# An antibody Fv against the UPF0213 protein HMPREF0201_04142

The starting design was an antibody Fv modelled against the UPF0213 protein HMPREF0201_04142.

Target sequence: MTSWYLYLIRCTDNRLYTGITTDVSRRFAEHQAGKGAKALRGKGELTLVFHQPIGDRSQALRAEYRIKQLSKTQKERLVDGKVTLEDMLASLQGKTD

Starting design: VH: QVQLQESGPGLVKPSETLSLTCTVSGFSVSNYRFHWVRQAPGKGLEWLGVIYSEDRTNYNTPFTSRLTISVDTSKNQFSLKLSSVTAADTAVYYCARETALALDHWGQGTLVTVSS VL: EIVLTQSPDFQSVTPKEKVTITCRASQSVYNVLHWYQQKPDQSPKLLIKHMKTLESGIPSRFSGSGSGTDFTLTINSLEAEDAATYYCQQSIQLPTTFGQGTKLEIK

All structures and binding effects here are model predictions, so experiments might show otherwise. Residues are numbered sequentially along each chain, not by an antibody scheme.

The Fv sat across the target strand running from T47 to G55, with heavy-chain L101, in CDR-H3, lying along L48 to H51. On one side, the light chain met the target helix bearing S25 and F28, as well as loop residue E45. On the other, the heavy chain reached the target's V79 to E86 stretch, where a loop joins two helices. Each mutant was compared with its parent, the best design up to that point.

## 1. Heavy-chain T99R

T99, in CDR-H3, rested against target D80. Computed scoring placed T99R above the parent, and the mutation was kept. Arginine still touched D80, and heavy-chain R33 gained a hydrogen bond to target Q52. A positive side chain probably suited its acidic neighbour better than threonine had.

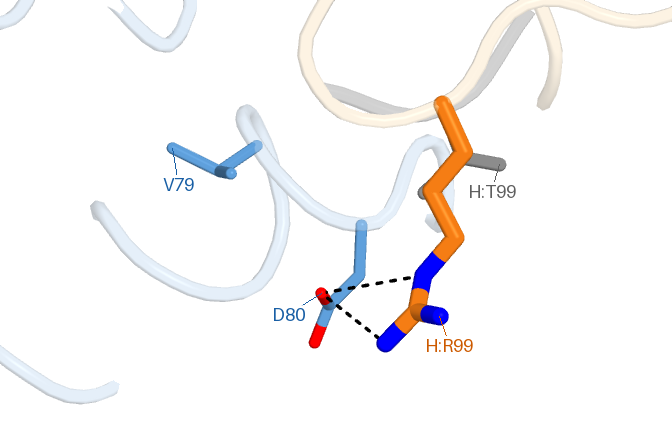
Heavy-chain T99R beside target V79 and D80, with the old side chain gray, the new one orange and target residues blue. Throughout, dashed lines are the polar contacts of just the one model drawn; the text goes by what most predictions agree on, which may be fewer bonds.

## 2. Heavy-chain L101Y

L101 lay along target L48, V49, F50 and H51. The predicted verdict on L101Y was greatly reduced binding, so leucine stayed. The mutant could not be placed reliably on the target, leaving its contacts unknown. Tyrosine may have been too bulky or polar for this central, largely hydrophobic site.

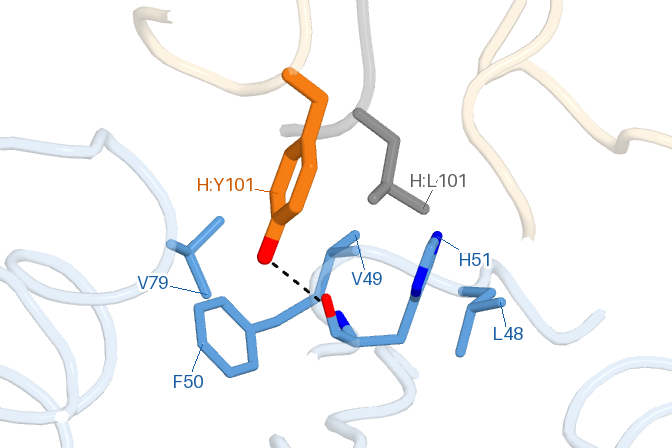
Heavy-chain L101Y with target L48 to H51 and V79.

## 3. Light-chain Y30S and K52N

Y30, in CDR-L1, leaned on target F28 and A29, while K52, in CDR-L2, formed a salt bridge with target E45. With both mutations adopted, the target was expected to be held more tightly, and this mutant became the parent. Serine retained the F28 contact, and asparagine only grazed E45. Heavy-chain Y32 shifted from target G81 to T84, and light-chain N31 lost its hydrogen bond to target T47. These contacts did not readily explain the gain, and neither mutation could be credited alone.

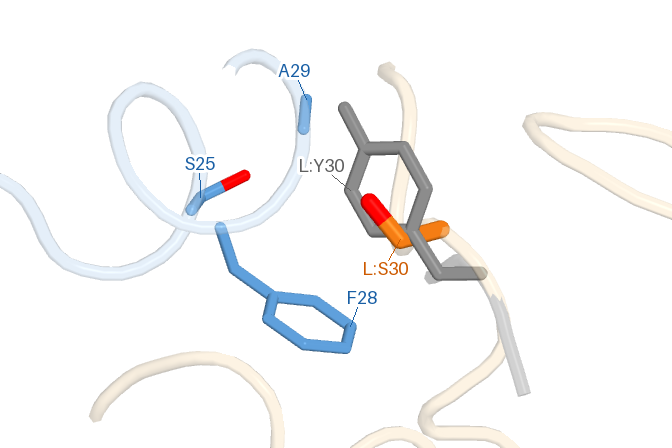
Light-chain Y30S with target S25, F28 and A29.

## 4. Light-chain H50L

H50, in CDR-L2, sat against target T47. Carrying H50L, the binder formed a far weaker predicted interaction than the parent, and the mutation was dropped. Leucine scarcely reached target T47 and L48, while light-chain N31 lost its hydrogen bonds to target E45 and the L46 backbone. Histidine probably helped seat this polar edge of the interface.

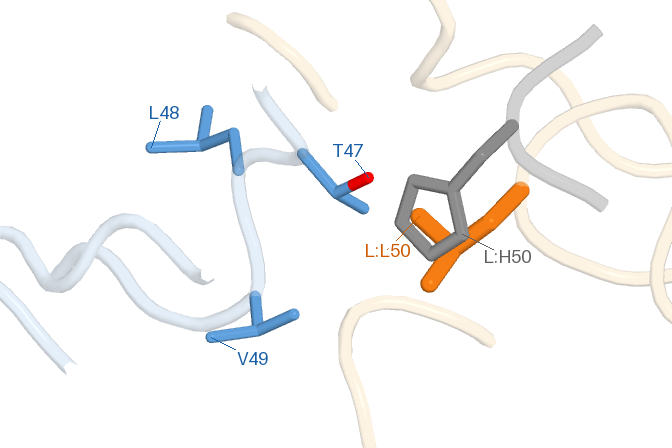
Light-chain H50L with target T47, L48 and V49.

## 5. Light-chain I92L

I92, in CDR-L3, nestled against target S25 and F28, and its backbone hydrogen-bonded to target H51. All told, the I92L mutant was predicted to bind more weakly and was set aside. Those contacts survived, and light-chain S30 even gained a hydrogen bond to target Q32, so the loss had no evident cause. Isoleucine, which branches closer to the backbone, may simply have fitted better.

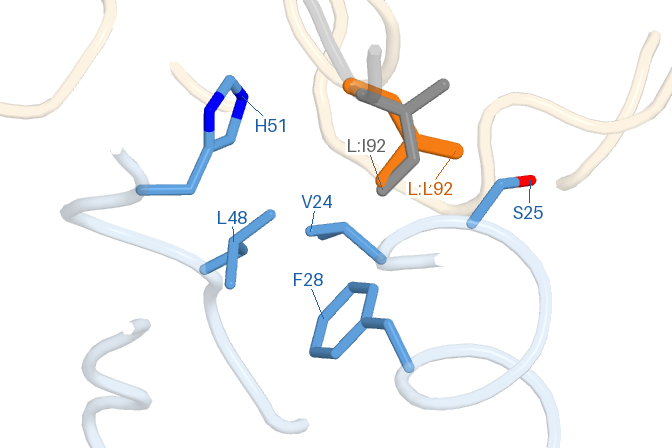
Light-chain I92L with target S25, F28 and H51.

## 6. Heavy-chain F27Q and R56Y

F27, in CDR-H1, brushed target G81. R56, in CDR-H2, contacted target P53 and I54 and formed a salt bridge with E86. Our model estimated that the pair left binding about unchanged, so the parent stood. Glutamine made no lasting contact, and tyrosine kept only P53. Heavy-chain R99 exchanged a salt bridge with target D80 for a hydrogen bond to its backbone. Both salt bridges seemed dispensable here, although opposing effects could have cancelled.

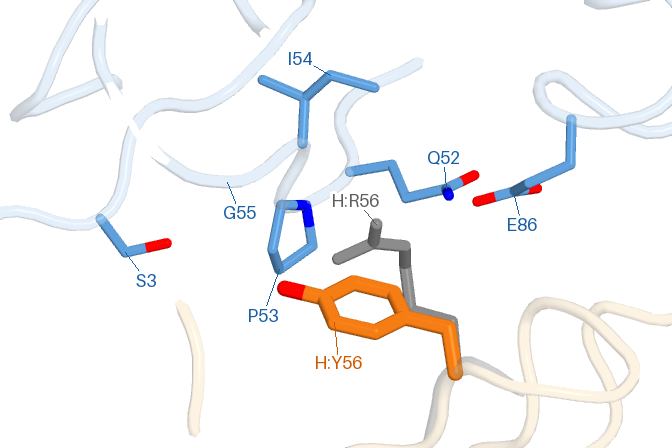
Heavy-chain R56Y with target P53, I54 and E86.

## 7. Heavy-chain F27N

F27, with its glancing contact to target G81, was next changed alone. Computed scoring put F27N about level with the parent, and it was not kept. Asparagine had no stable target partner, while heavy-chain S53 and R56 gained packing against target T84 and E86, respectively. The aromatic ring apparently contributed little.

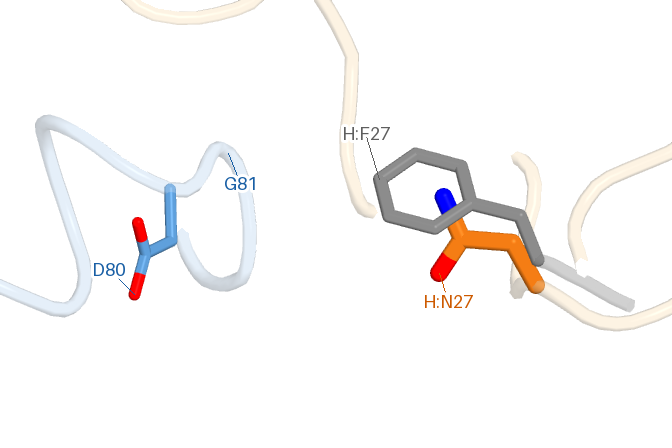
Heavy-chain F27N with target D80 and G81.

## 8. Light-chain M51E

M51, in CDR-L2, only just reached target E45. The modelled verdict on M51E was essentially unchanged binding, and methionine remained. Glutamate brought a negative charge close to E45. Like charges repel, but at this fringe position water or side-chain movement may have softened the penalty.

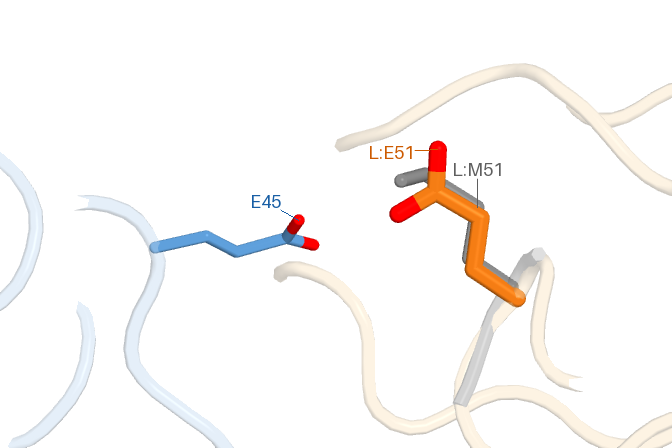
Light-chain M51E with target E45.

## 9. Light-chain I92Y

I92 met target S25 and F28 through its side chain and target H51 through its backbone. Were I92Y adopted, the target would be held far more weakly, according to the prediction, so isoleucine stayed. Tyrosine touched target S25, F28 and L48 and hydrogen-bonded to the S25 backbone, but the H51 bond vanished, and light-chain L94 left target P53. The larger ring probably displaced CDR-L3. New hydrogen bonds from light-chain N31 and Q93 to target T47 and S25 did not compensate.

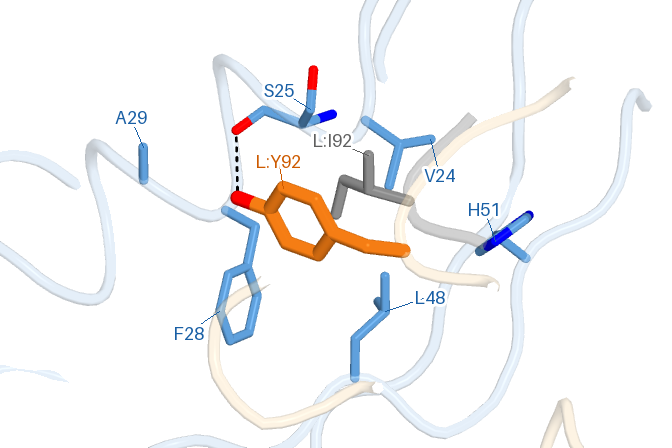
Light-chain I92Y with target S25, F28, L48 and H51.

## 10. Heavy-chain N31V

In the parent, N31 of CDR-H1 lay against target G81 and K82 and hydrogen-bonded to the G81 backbone. Overall, the N31V mutant was predicted to bind much as the parent did and was not retained. Valine preserved the packing without the hydrogen bond, suggesting that this bond brought little net benefit.

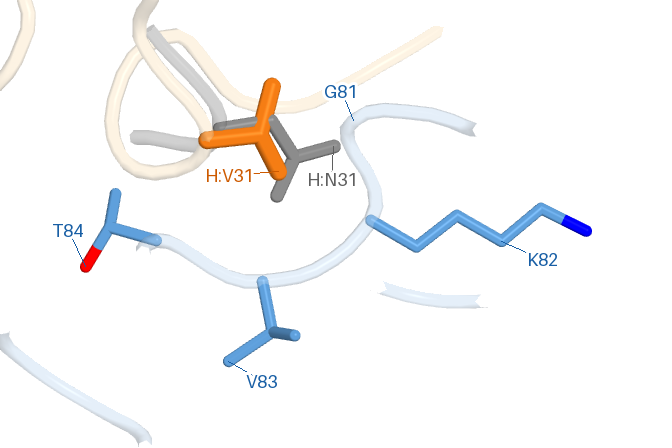
Heavy-chain N31V with target G81 to T84.

## 11. Heavy-chain N31G

This mutation removed the same asparagine side chain from beside target G81 and K82. Our model estimated that N31G boosted binding, and it was carried forward. Glycine merely skimmed the target loop from G81 to T84, while heavy-chain S53 gained contact with T84. Since valine had brought no gain, glycine's small size or backbone freedom probably let the surfaces settle together.

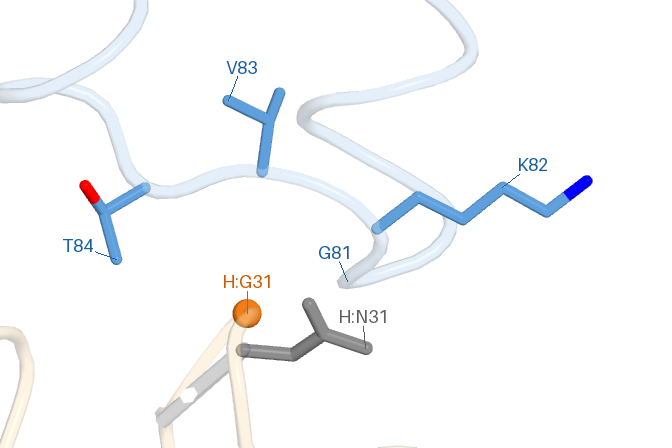
Heavy-chain N31G with target G81 to T84.

## 12. Light-chain I92Y

I92 still touched target S25, F28 and H51 when tyrosine was tried in the new parent. Computed scoring placed I92Y far below that parent, and it was discarded. Tyrosine again reached target L48 and the S25 backbone while forfeiting the H51 bond. Hydrogen bonds from other light-chain residues were reshuffled, and heavy-chain A100 lost contact with target V49. The repeat strengthened the inference that the ring fitted poorly.

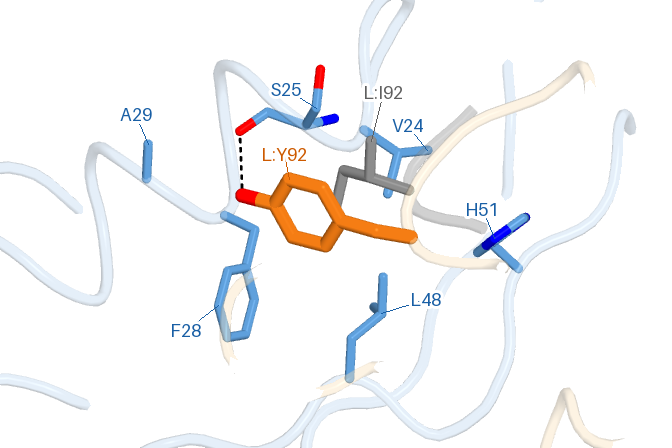
Light-chain I92Y with target S25, F28, L48 and H51.

## 13. Heavy-chain Y52L and light-chain L94A

Y52, in CDR-H2, covered target Q52 and P53, and L94, in CDR-L3, also touched P53. The predicted verdict on the pair was little change in binding, so neither was kept. The new leucine touched only Q52, and alanine made no persistent contact. Heavy-chain R56 stopped packing against target I54, while light-chain N52 gained a hydrogen bond to target E45. Packing around P53 appeared to be fairly forgiving.

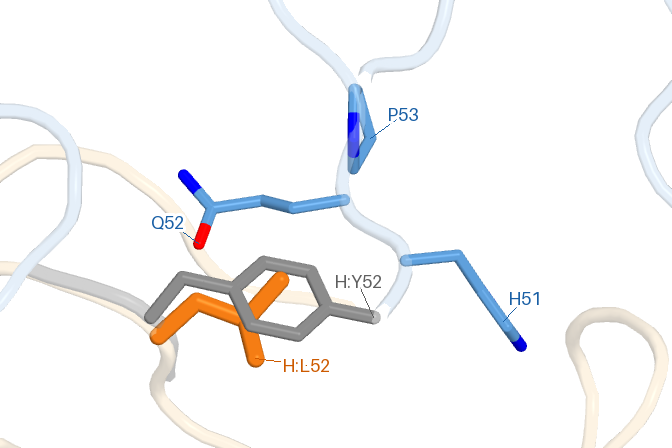
Heavy-chain Y52L with target H51, Q52 and P53.

## 14. Heavy-chain R33T

R33, in CDR-H1, lay against target F50 and hydrogen-bonded to target Q52 and the H51 backbone. With R33T, the binder's modelled interaction was much weaker than the parent's, and arginine stayed. Threonine held none of these contacts. Heavy-chain Y32 also moved from target T84 to G81, and light-chain L94 left target P53. Arginine's long reach and hydrogen-bonding tip probably anchored the binder to the strand.

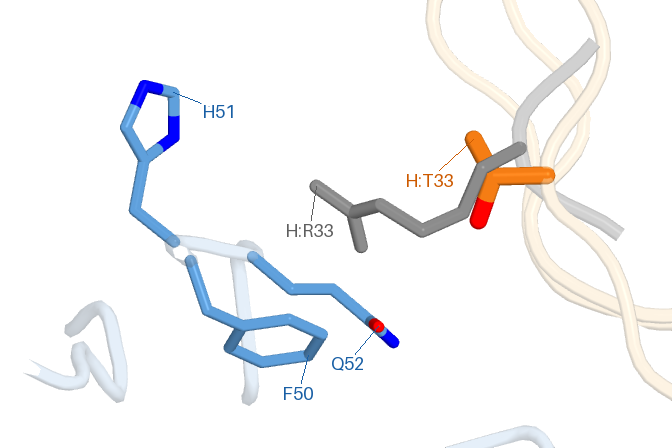
Heavy-chain R33T with target F50, H51 and Q52.

## 15. Heavy-chain Y52F

This mutation removed only the hydroxyl from the ring lying against target Q52 and P53. All told, the Y52F mutant was expected to bind about as well as the parent, which remained in place. Phenylalanine kept both contacts, although heavy-chain R99 lost its packing against target D80. The hydroxyl seemed unimportant.

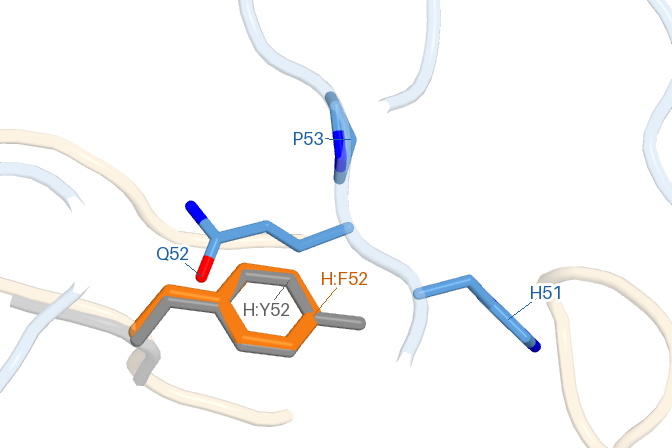
Heavy-chain Y52F with target H51, Q52 and P53.

## 16. Heavy-chain G31R

G31 lightly touched the target loop from G81 to T84. Our model estimated that G31R sharply diminished binding, so glycine was retained. Arginine pressed against target K82 and approached target R77. Heavy-chain Y32 lost target T84, though heavy-chain R56 gained packing against target E86. Both bulk and repulsion between positive charges were plausible causes.

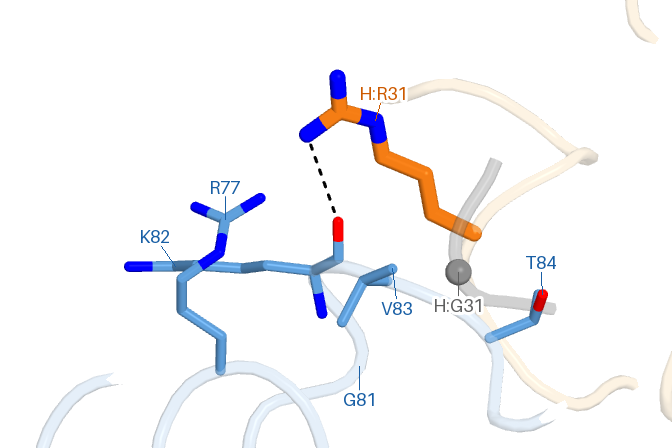
Heavy-chain G31R with target R77 and G81 to T84.

## 17. Light-chain Q93D

Q93, in CDR-L3, made only faint contact with target S25 and H51. Computed scoring left Q93D roughly level with the parent, and it was not adopted. Aspartate sat near the similarly charged target D23 without evident cost, perhaps because this position was only loosely engaged.

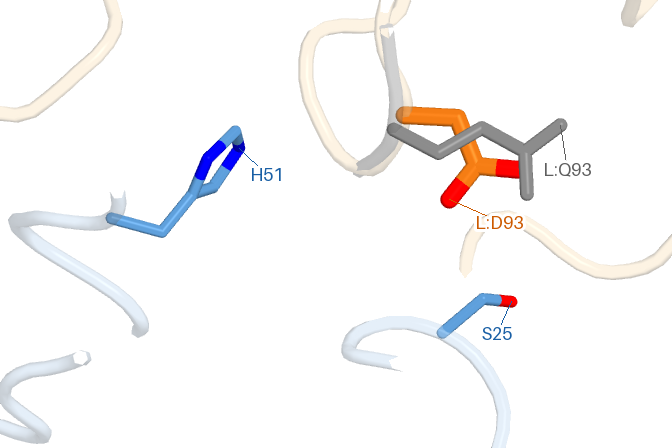
Light-chain Q93D with target S25 and H51.

## 18. Heavy-chain G31L and L101M

G31 skirted target G81 to T84, while L101 lay along target L48 to H51. The predicted verdict on the pair was greatly reduced binding, and both were dropped. Methionine kept the strand contacts, and the new leucine met target K82. Heavy-chain Y32 and S53 lost target T84, and heavy-chain A100 lost target V49, despite new hydrogen bonds elsewhere. Crowding at position 31 would fit the earlier mutants, but methionine's share could not be separated.

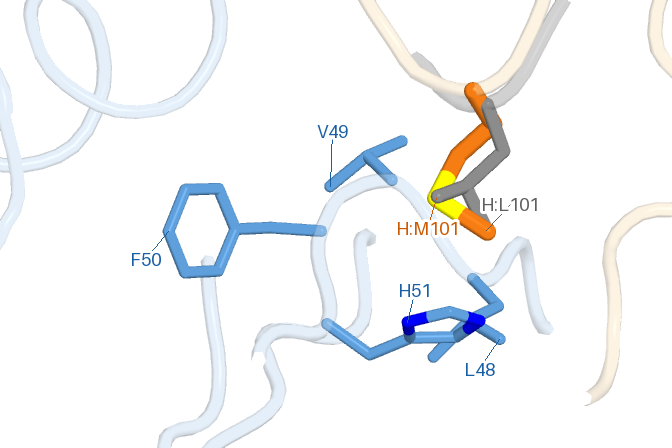
Heavy-chain L101M with target L48 to H51.

## The final design

The best design was mutant 11, carrying heavy-chain N31G and T99R with light-chain Y30S and K52N. Its predicted binding was far better than that of the starting design, and its interface was modelled with confidence.

Final sequence: VH: QVQLQESGPGLVKPSETLSLTCTVSGFSVSGYRFHWVRQAPGKGLEWLGVIYSEDRTNYNTPFTSRLTISVDTSKNQFSLKLSSVTAADTAVYYCARERALALDHWGQGTLVTVSS VL: EIVLTQSPDFQSVTPKEKVTITCRASQSVSNVLHWYQQKPDQSPKLLIKHMNTLESGIPSRFSGSGSGTDFTLTINSLEAEDAATYYCQQSIQLPTTFGQGTKLEIK

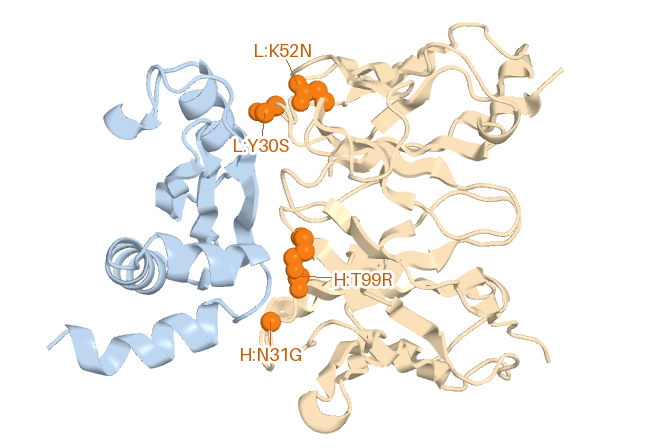
The whole final complex, with the target pale blue, the binder pale orange and side chains that differ from the start shown as orange spheres.

## What this target wants from a binder

The predictions favored a well-fitted grip on the target strand. Heavy-chain 101 suited leucine against target L48 to H51, heavy-chain 33 suited a long, hydrogen-bonding arginine at target F50 to Q52, and light-chain 50 suited histidine beside target T47. Light-chain 92 bridged that strand and the F28 helix, and preferred isoleucine even to leucine.

Around this core, the predictions favored arginine at heavy-chain 99 beside acidic target D80, and glycine at heavy-chain 31 against the target's G81 to T84 loop. Small polar residues at light-chain 30 and 52 were favored as a pair. Heavy-chain 27 and 52 and light-chain 51 and 93 tolerated the changes tried, as did heavy-chain 56 and light-chain 94 within double mutants.

The predictions argued against tyrosine at heavy-chain 101 or light-chain 92, a short threonine at heavy-chain 33, leucine at light-chain 50, and a large positive residue at heavy-chain 31. On this surface, side chains that fitted the available space appeared to matter more than added contacts.